# A helical minibinder on an HPt domain

The surface covered by this binder was a mostly helical face of the HPt (histidine-containing phosphotransfer) domain-containing protein from Tindallia californiensis. It offered a patch of aliphatic and aromatic side chains, bordered by carboxylates and an acidic loop.

Target sequence: MVMIDIERFMNEAEIDQETARELYGLFLDDLVQQKDSLEKQIRMKDVSEICRTVHSIKGIAGTYYACQLEKKAAFVERVILSRELFPADQCDALLEEIIKTIHDTKMIMER

Starting binder, 72 residues: MTTQERIVETLKSLPPEEQRLFIRALVGVAEAYEQGSEELQEAVYEEYLEASREYRSDEELERAFDLMNEIA

Folding the sequences together gives this model.
Amino acid sequence: MVMIDIERFMNEAEIDQETARELYGLFLDDLVQQKDSLEKQIRMKDVSEICRTVHSIKGIAGTYYACQLEKKAAFVERVILSRELFPADQCDALLEEIIKTIHDTKMIMER
Amino acid sequence: MTTQERIVETLKSLPPEEQRLFIRALVGVAEAYEQGSEELQEAVYEEYLEASREYRSDEELERAFDLMNEIA
């Protein structure tokens, strides 16, 4: 399964492969920072901050065509907005997807 | 220096929040060009400006948007 659709990103942004790899480096740095923030927010059970961070991850994942991450973040956001409760299992699943996406992004940059 | 190289340099100079807004607008500009839609291009610009105004002056944002349009 293709976790990150770099070909689609290149086509939609009208950029070459070298430029796309540079931008995925920025995406990687952003994901690492947001993962660290999300982990802290989850430990504090700070639901409003979690929602803000999840919304941001959904947006950037969509922009970079990290489709599974986008879907997982969107699902967590919906759960938070509909239940107003701390969604521990869904947050853990999202963290796992972030980790997978970080790994896949590194593989794209190293190819 | 190519336009794509200038875009990468610009992005590297921005904090993450601004990078996300820039890239969203860049993809939107490319879509507006593909559709030949002046209305979509104006909508992308207005969204970019409104979201980015807390970070940069209108003049800085106009220059950034012009750079995005150079790719298309």

All structures and binding outcomes described here were predicted by computation, and none came from an experiment.

Binder helix 1 covered one side of the site. Its Q4 lay against target I15 and T19, V8 and K12 met target E22, and L11 rested on target L23 and L26. From helix 2, Q19 touched target L26, R20 paired with target D30, I23 sat among target F9, T63 and Y64, and A30 lay on target A13 and E14. Helix 4 reached target E14 through I71.

Each candidate was made from the template, meaning the best design up to that point. Mutated positions always belong to the binder.

## Helix 1 and the flanking contacts

The first candidate, Q to Y at position 4, was predicted to weaken binding. Besides packing against target I15 and T19, the glutamine had made hydrogen bonds to T19 and to the backbone of target D16. The mutant could not be placed reliably on the target, but a phenol ring would be unlikely to reproduce the bonding geometry of an amide.

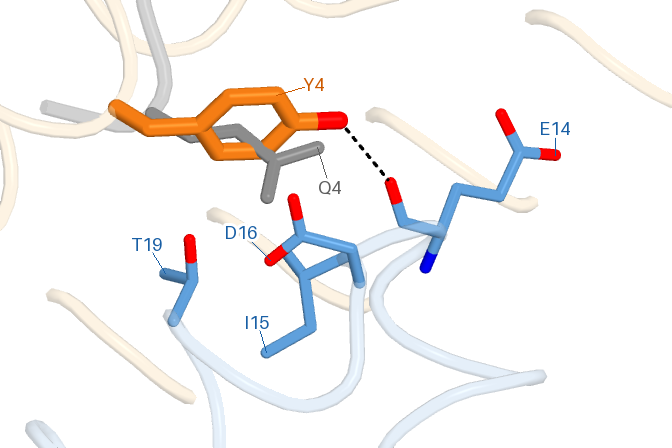
Q to Y at position 4 beside target I15, D16 and T19, with the old side chain in gray, the new one in orange and target residues in blue. In every panel, a dashed line is a polar contact in that particular model; the text counts only contacts that most of the models share.

Combining L to W at position 11 with K to Y at position 12 ranked far worse. In the template, L11 had packed against target L23 and L26, while K12 formed a salt bridge with target E22. The pair of mutations added bulk and removed a complementary charge, though without a trustworthy model of the complex their effects could not be separated.

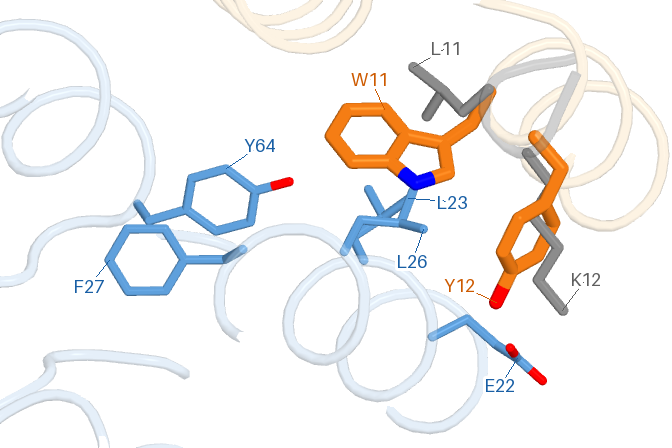
L to W at position 11 and K to Y at position 12, overlaid on the template's pose, with target E22, L23, L26, F27 and Y64.

R to L at position 24, together with I to G at position 71, was predicted to impair binding severely. R24 on helix 2 had only grazed target T63, and I71 had leaned on target E14. No dependable binding mode emerged. Glycine removes the side chain and tends to loosen a helix, so helix 4 may have suffered, but the loss of the arginine could also have mattered.

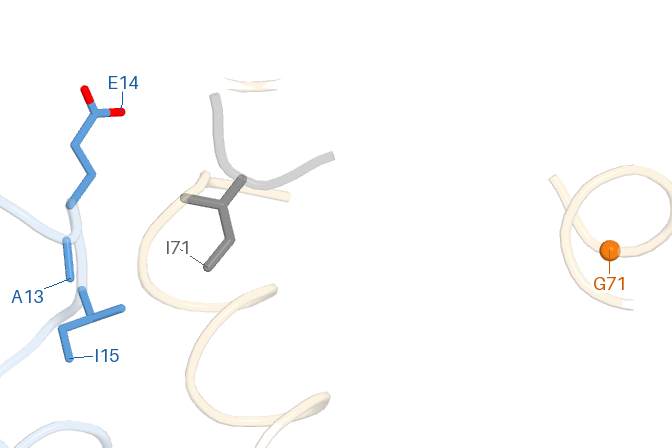
I to G at position 71, superimposed on the template's pose, near target A13, E14 and I15.

The next candidate carried L to I at position 11 and R to Y at position 24, and was computed to be unfavorable. Its placement on the target was uncertain. Isoleucine is as hydrophobic as leucine but branches closer to the backbone, so it may have fitted target L23 and L26 less well. The tyrosine, replacing an arginine at the edge of target T63, remained another possible cause.

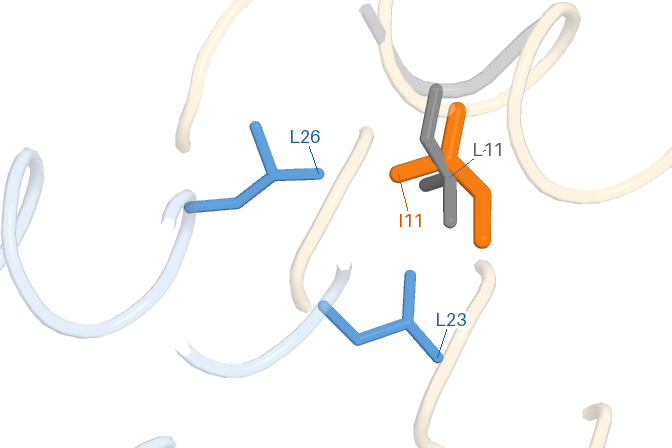
L to I at position 11, with target L23 and L26.

Made alone, L to W at position 11 was predicted to destabilize the complex greatly. The tryptophan therefore needed no accompanying mutation at position 12 to do harm. Its contacts could not be assigned, but I would infer that the space against target L23 and L26 suited a leucine and could not take an indole.

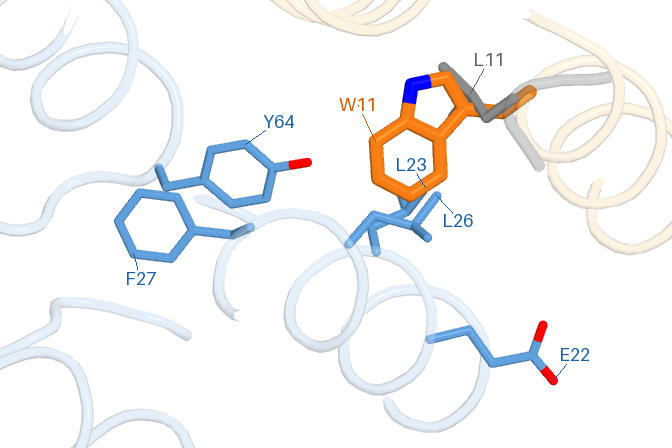
L to W at position 11 among target E22, L23, L26, F27 and Y64.

With L to F at position 11 and I to T at position 71, the design ranked far worse. Again there was no reliable structure to inspect. A rigid ring replaced the leucine facing target L23 and L26, and a smaller, more polar residue replaced the isoneucine's contact with target E14. The result fitted a preference for leucine at position 11, although it did not isolate one. The starting design remained the template.

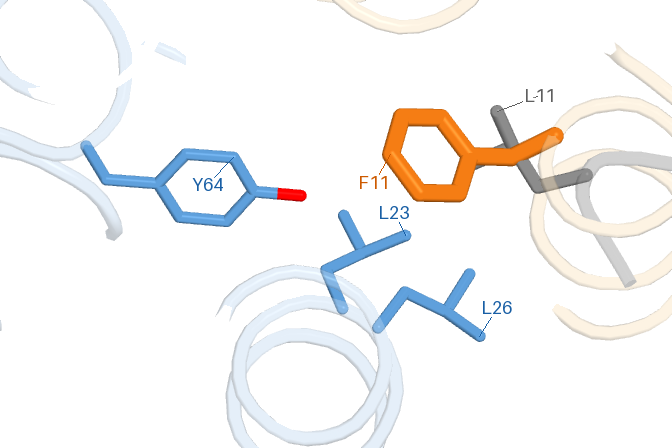
L to F at position 11, with target L23, L26 and Y64.

## The middle of helix 2 and the target loop

V to I at position 27 was predicted to improve binding. The valine, on helix 2, had only brushed target E12, A13 and T63, whereas the isoleucine packed against target F9, E12 and A13. One extra carbon apparently closed a gap at the edge of the hydrophobic patch. Elsewhere, binder P16 gained contact with target D30, and binder E34 now lay near target E14 instead of E12. This candidate became the template.

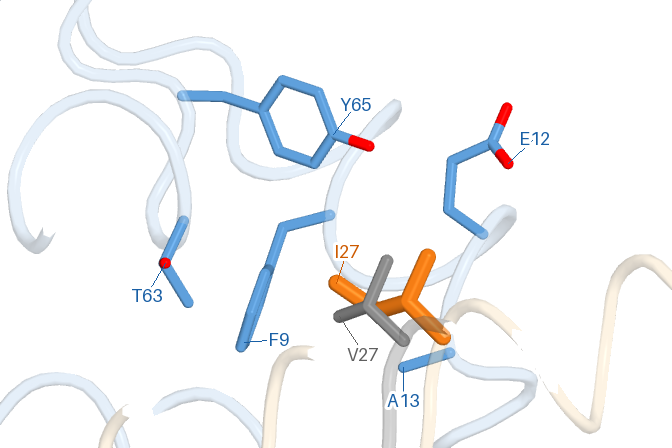
V to I at position 27, with target F9, E12, A13 and T63.

On that template, Q to Y at position 4 ranked worse. This time the contacts could be read: the tyrosine still touched target I15 and made a hydrogen bond to the backbone of target E14. It gave up the bonds to target D16 and T19 and the packing on T19, for which the new bond seemed poor compensation.

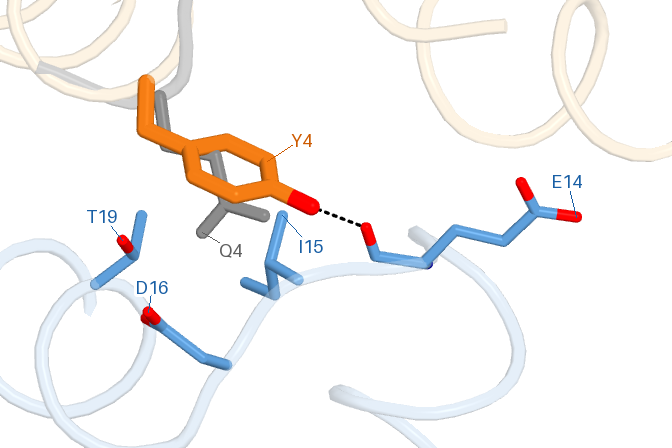
Q to Y at position 4, with target E14, I15, D16 and T19.

I to M at position 23 plus E to L at position 34 was computed to be highly unfavorable. I23 had sat against target F9, T63 and Y64, and E34 near the like charge of target E14. The mutant had no well-defined position on the target. Since removing a repulsion should help, suspicion fell on the longer, more flexible methionine, but neither mutation was tested alone.

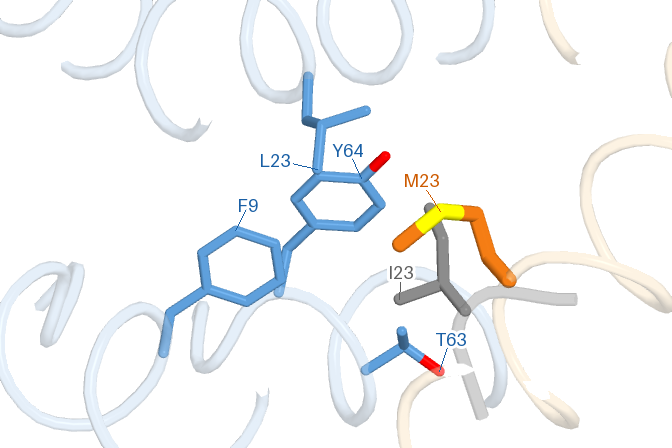
I to M at position 23 among target F9, L23, T63 and Y64.

Introducing R to P at position 24 and L to F at position 26 was predicted to weaken binding sharply. Neither original residue had contributed much directly, as R24 had no persistent contact in this template and L26 only skimmed target A13. No credible complex was obtained. Proline lacks a backbone amide hydrogen and may have distorted helix 2, while the phenylalanine may have crowded its neighbors.

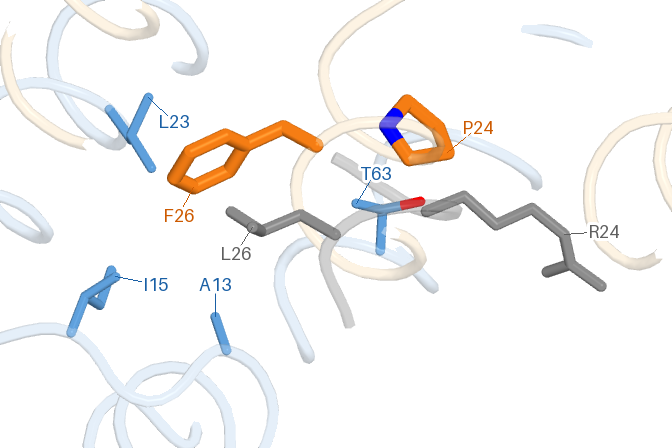
R to P at position 24 and L to F at position 26, with target A13, I15, L23 and T63.

## The ends of helix 2 and the polar rim

R to W at position 20 with E to R at position 34 was predicted to strengthen binding greatly. R20 had formed a salt bridge with target D30, made a hydrogen bond to target S56 and touched target I60. The tryptophan gave up the polar interactions and lay on target G59 and I60, where the glycine plausibly left room for a flat ring.

At the other end of helix 2, R34 turned a repulsion into salt bridges with target E12 and E14. It also packed on E12 and made hydrogen bonds to the backbone of target N11 and E12. Meanwhile, binder I23 gained contact with target L23, and binder E31 came near target E12. Both mutations made chemical sense, but their shares of the gain were unknown. They were carried forward together.

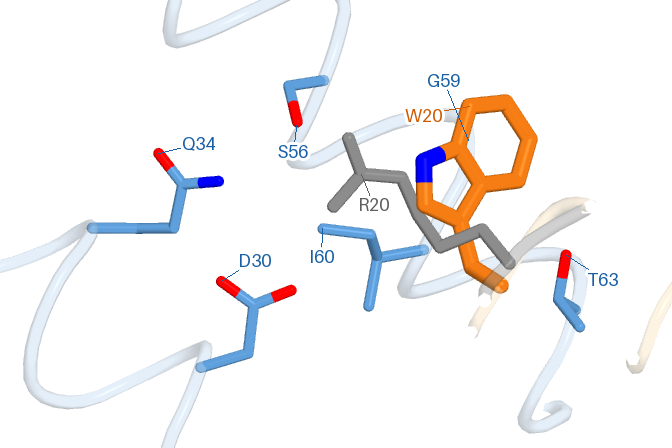
R to W at position 20, with target D30, S56, G59 and I60.

A candidate with Q to S at position 4 and A to R at position 43 ranked far worse than this new template. Serine kept the hydrogen bond and packing with target T19 but lost the contacts with target I15 and D16, presumably because it was too short. Binder I23 also parted from target L23, and binder A30 from target E14. Position 43, on helix 3, made no lasting contact before or after, which left the serine the likelier cause.

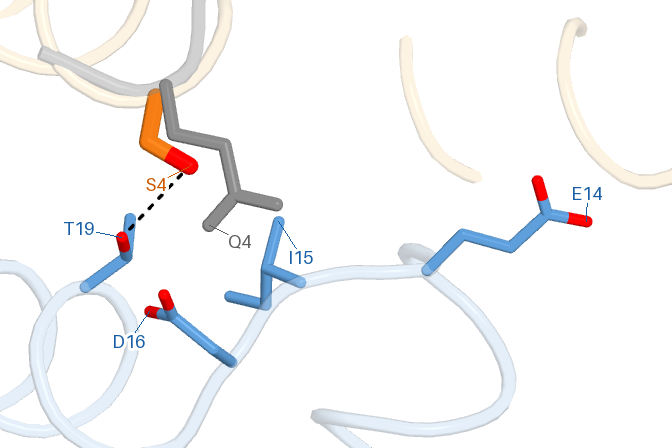
Q to S at position 4, with target I15, D16 and T19.

Q to Y at position 4, made on the same template, was predicted to impair binding markedly. As before, the tyrosine held on to target I15 and exchanged the bonds to target D16 and T19 for one to the backbone of target E14. Binder W20 picked up target T63 while binder I23 lost target L23, suggesting that the disturbance spread to helix 2.

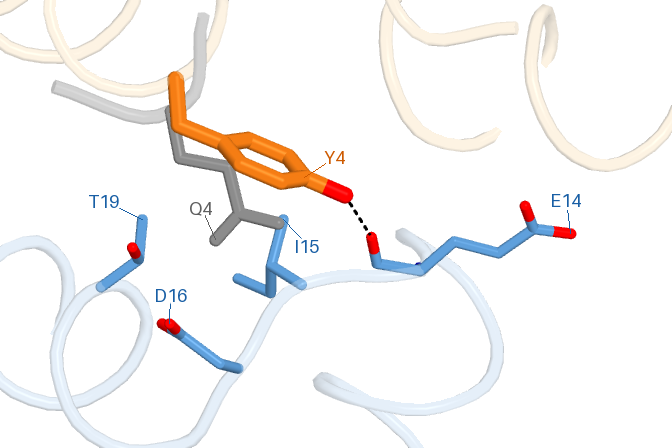
Q to Y at position 4 alongside target E14, I15, D16 and T19.

Together, Q to K at position 4 and R to G at position 34 were computed to be very unfavorable. The complex could not be modelled with confidence. Lysine cannot accept a hydrogen bond as the glutamine amide can, and glycine has nothing with which to reach target E12 and E14, so both polar anchors were probably compromised.

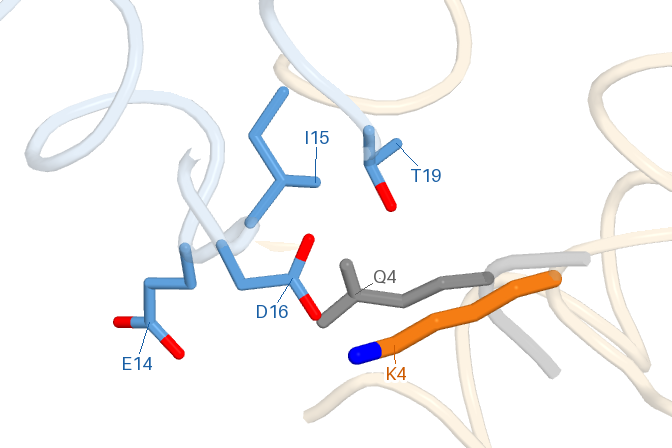
Q to K at position 4, laid over the template's pose, with target E14, I15, D16 and T19.

E to K at position 31 ranked about the same as the template and was not kept. The glutamate had been close to the like charge of target E12, whereas the lysine found no steady partner. Binder R34 gained some packing on target E14. Position 31 was perhaps too exposed to solvent for its charge to matter much.

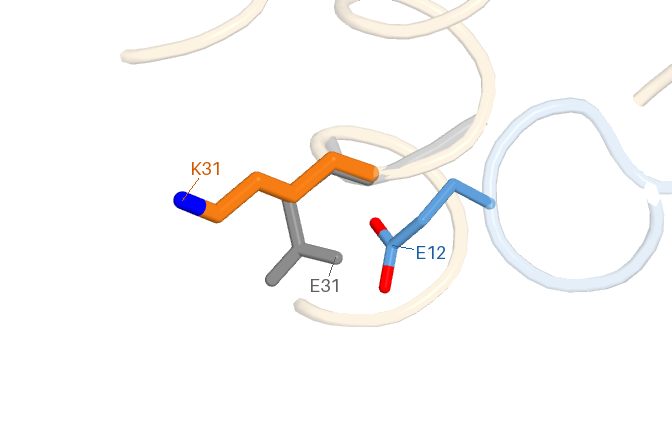
E to K at position 31, with target E12.

## The hydrophobic center and its borders

V to S at position 8 with I to R at position 71 was predicted to destabilize the complex substantially. V8 had packed against target E22, and I71 by now made only glancing contact with target A13, E14 and I15. The bound arrangement was too uncertain to interpret. Both mutations made a hydrophobic residue polar, which could have cost packing at the interface or within the binder.

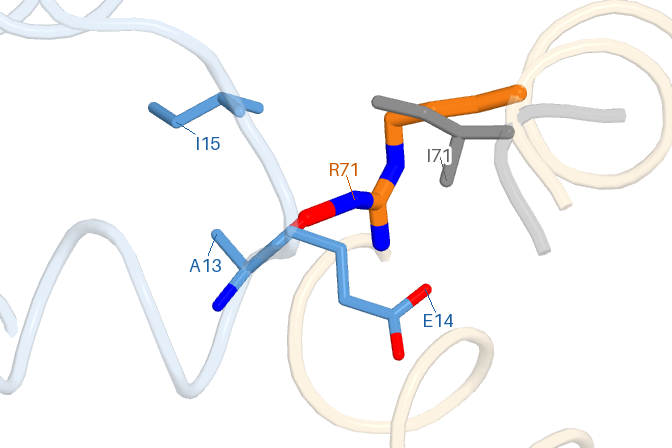
I to R at position 71, with target A13, E14 and I15.

I to V at position 23 with I to L at position 71 was predicted to stabilize the complex. The valine touched target F9, L23, T63 and Y64 just as the isoleucine had, and L71 stayed at the fringe of target A13, E14 and I15, so the contacts did not explain the gain. An easier fit for valine and the greater helix propensity of leucine were both possibilities. The two mutations entered the template.

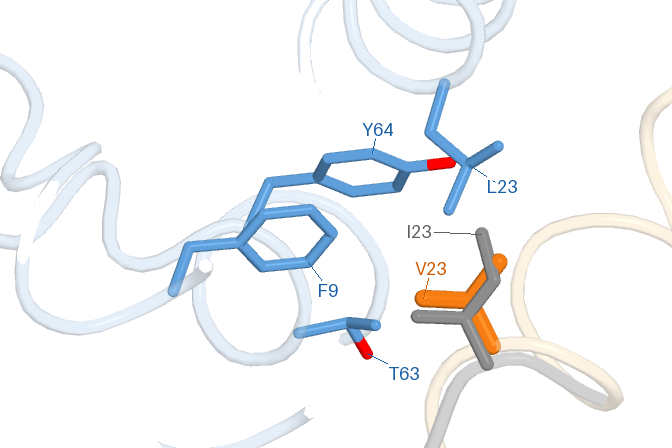
I to V at position 23 among target F9, L23, T63 and Y64.

Pairing Q to Y at position 4 with Q to E at position 35 ranked far worse. Q4 had still been bonded to target D16 and T19, while Q35 on helix 2 had no regular partner. The mutant gave no convincing pose. The earlier tyrosine candidates pointed to position 4, although an added negative charge near an acidic surface may have contributed.

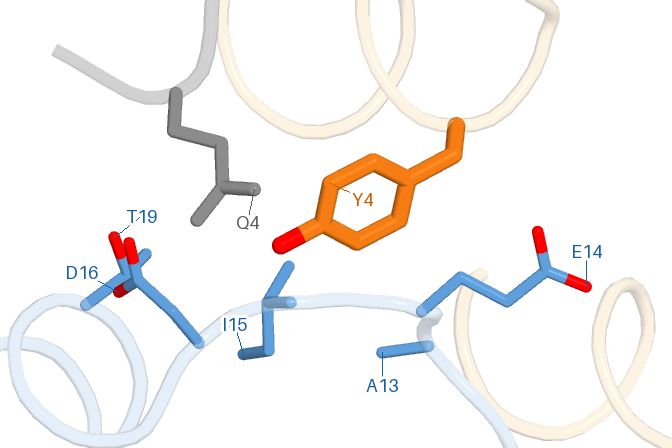
Q to Y at position 4, overlaid on the template's pose, with target E14, I15, D16 and T19.

## What the surface asks of a binder

The best design carried R to W at position 20, I to V at position 23, V to I at position 27, E to R at position 34 and I to L at position 71. It ranked far better than the starting design, and its interface was predicted with confidence.

Final binder: MTTQERIVETLKSLPPEEQWLFVRALIGVAEAYRQGSEELQEAVYEEYLEASREYRSDEELERAFDLMNELA

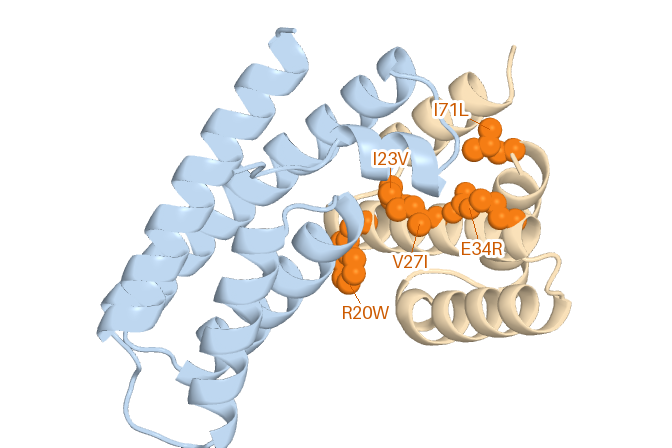
The whole final complex, with the target in pale blue, the binder in pale orange and the side chains that differ from the start as orange spheres.

On helix 1, the predictions favored the original residues. The evidence was clearest for glutamine at position 4, bonding to target D16 and T19, and for leucine at position 11, against target L23 and L26. V8 and K12 also stayed beside target E22, though each was only mutated in combination.

On helix 2, they favored a hydrophobic stripe ending in a positive charge. Tryptophan at position 20 covered target G59 and I60, a compact branched residue at position 23 sat among target F9, L23, T63 and Y64, and isoleucine at position 27 reached target F9 and A13. Arginine at position 34 then engaged target E12 and E14. Of these choices, only the isoleucine was tested by itself.

The predictions argued against tyrosine at position 4 and tryptophan at position 11. Less directly, they disfavored the other replacements tried at those positions, methionine at position 23, proline within helix 2, and glycine or polar residues at position 71. A positive charge near the acidic rim brought no predicted gain at position 31, and appeared useful only where the side chain could reach a partner.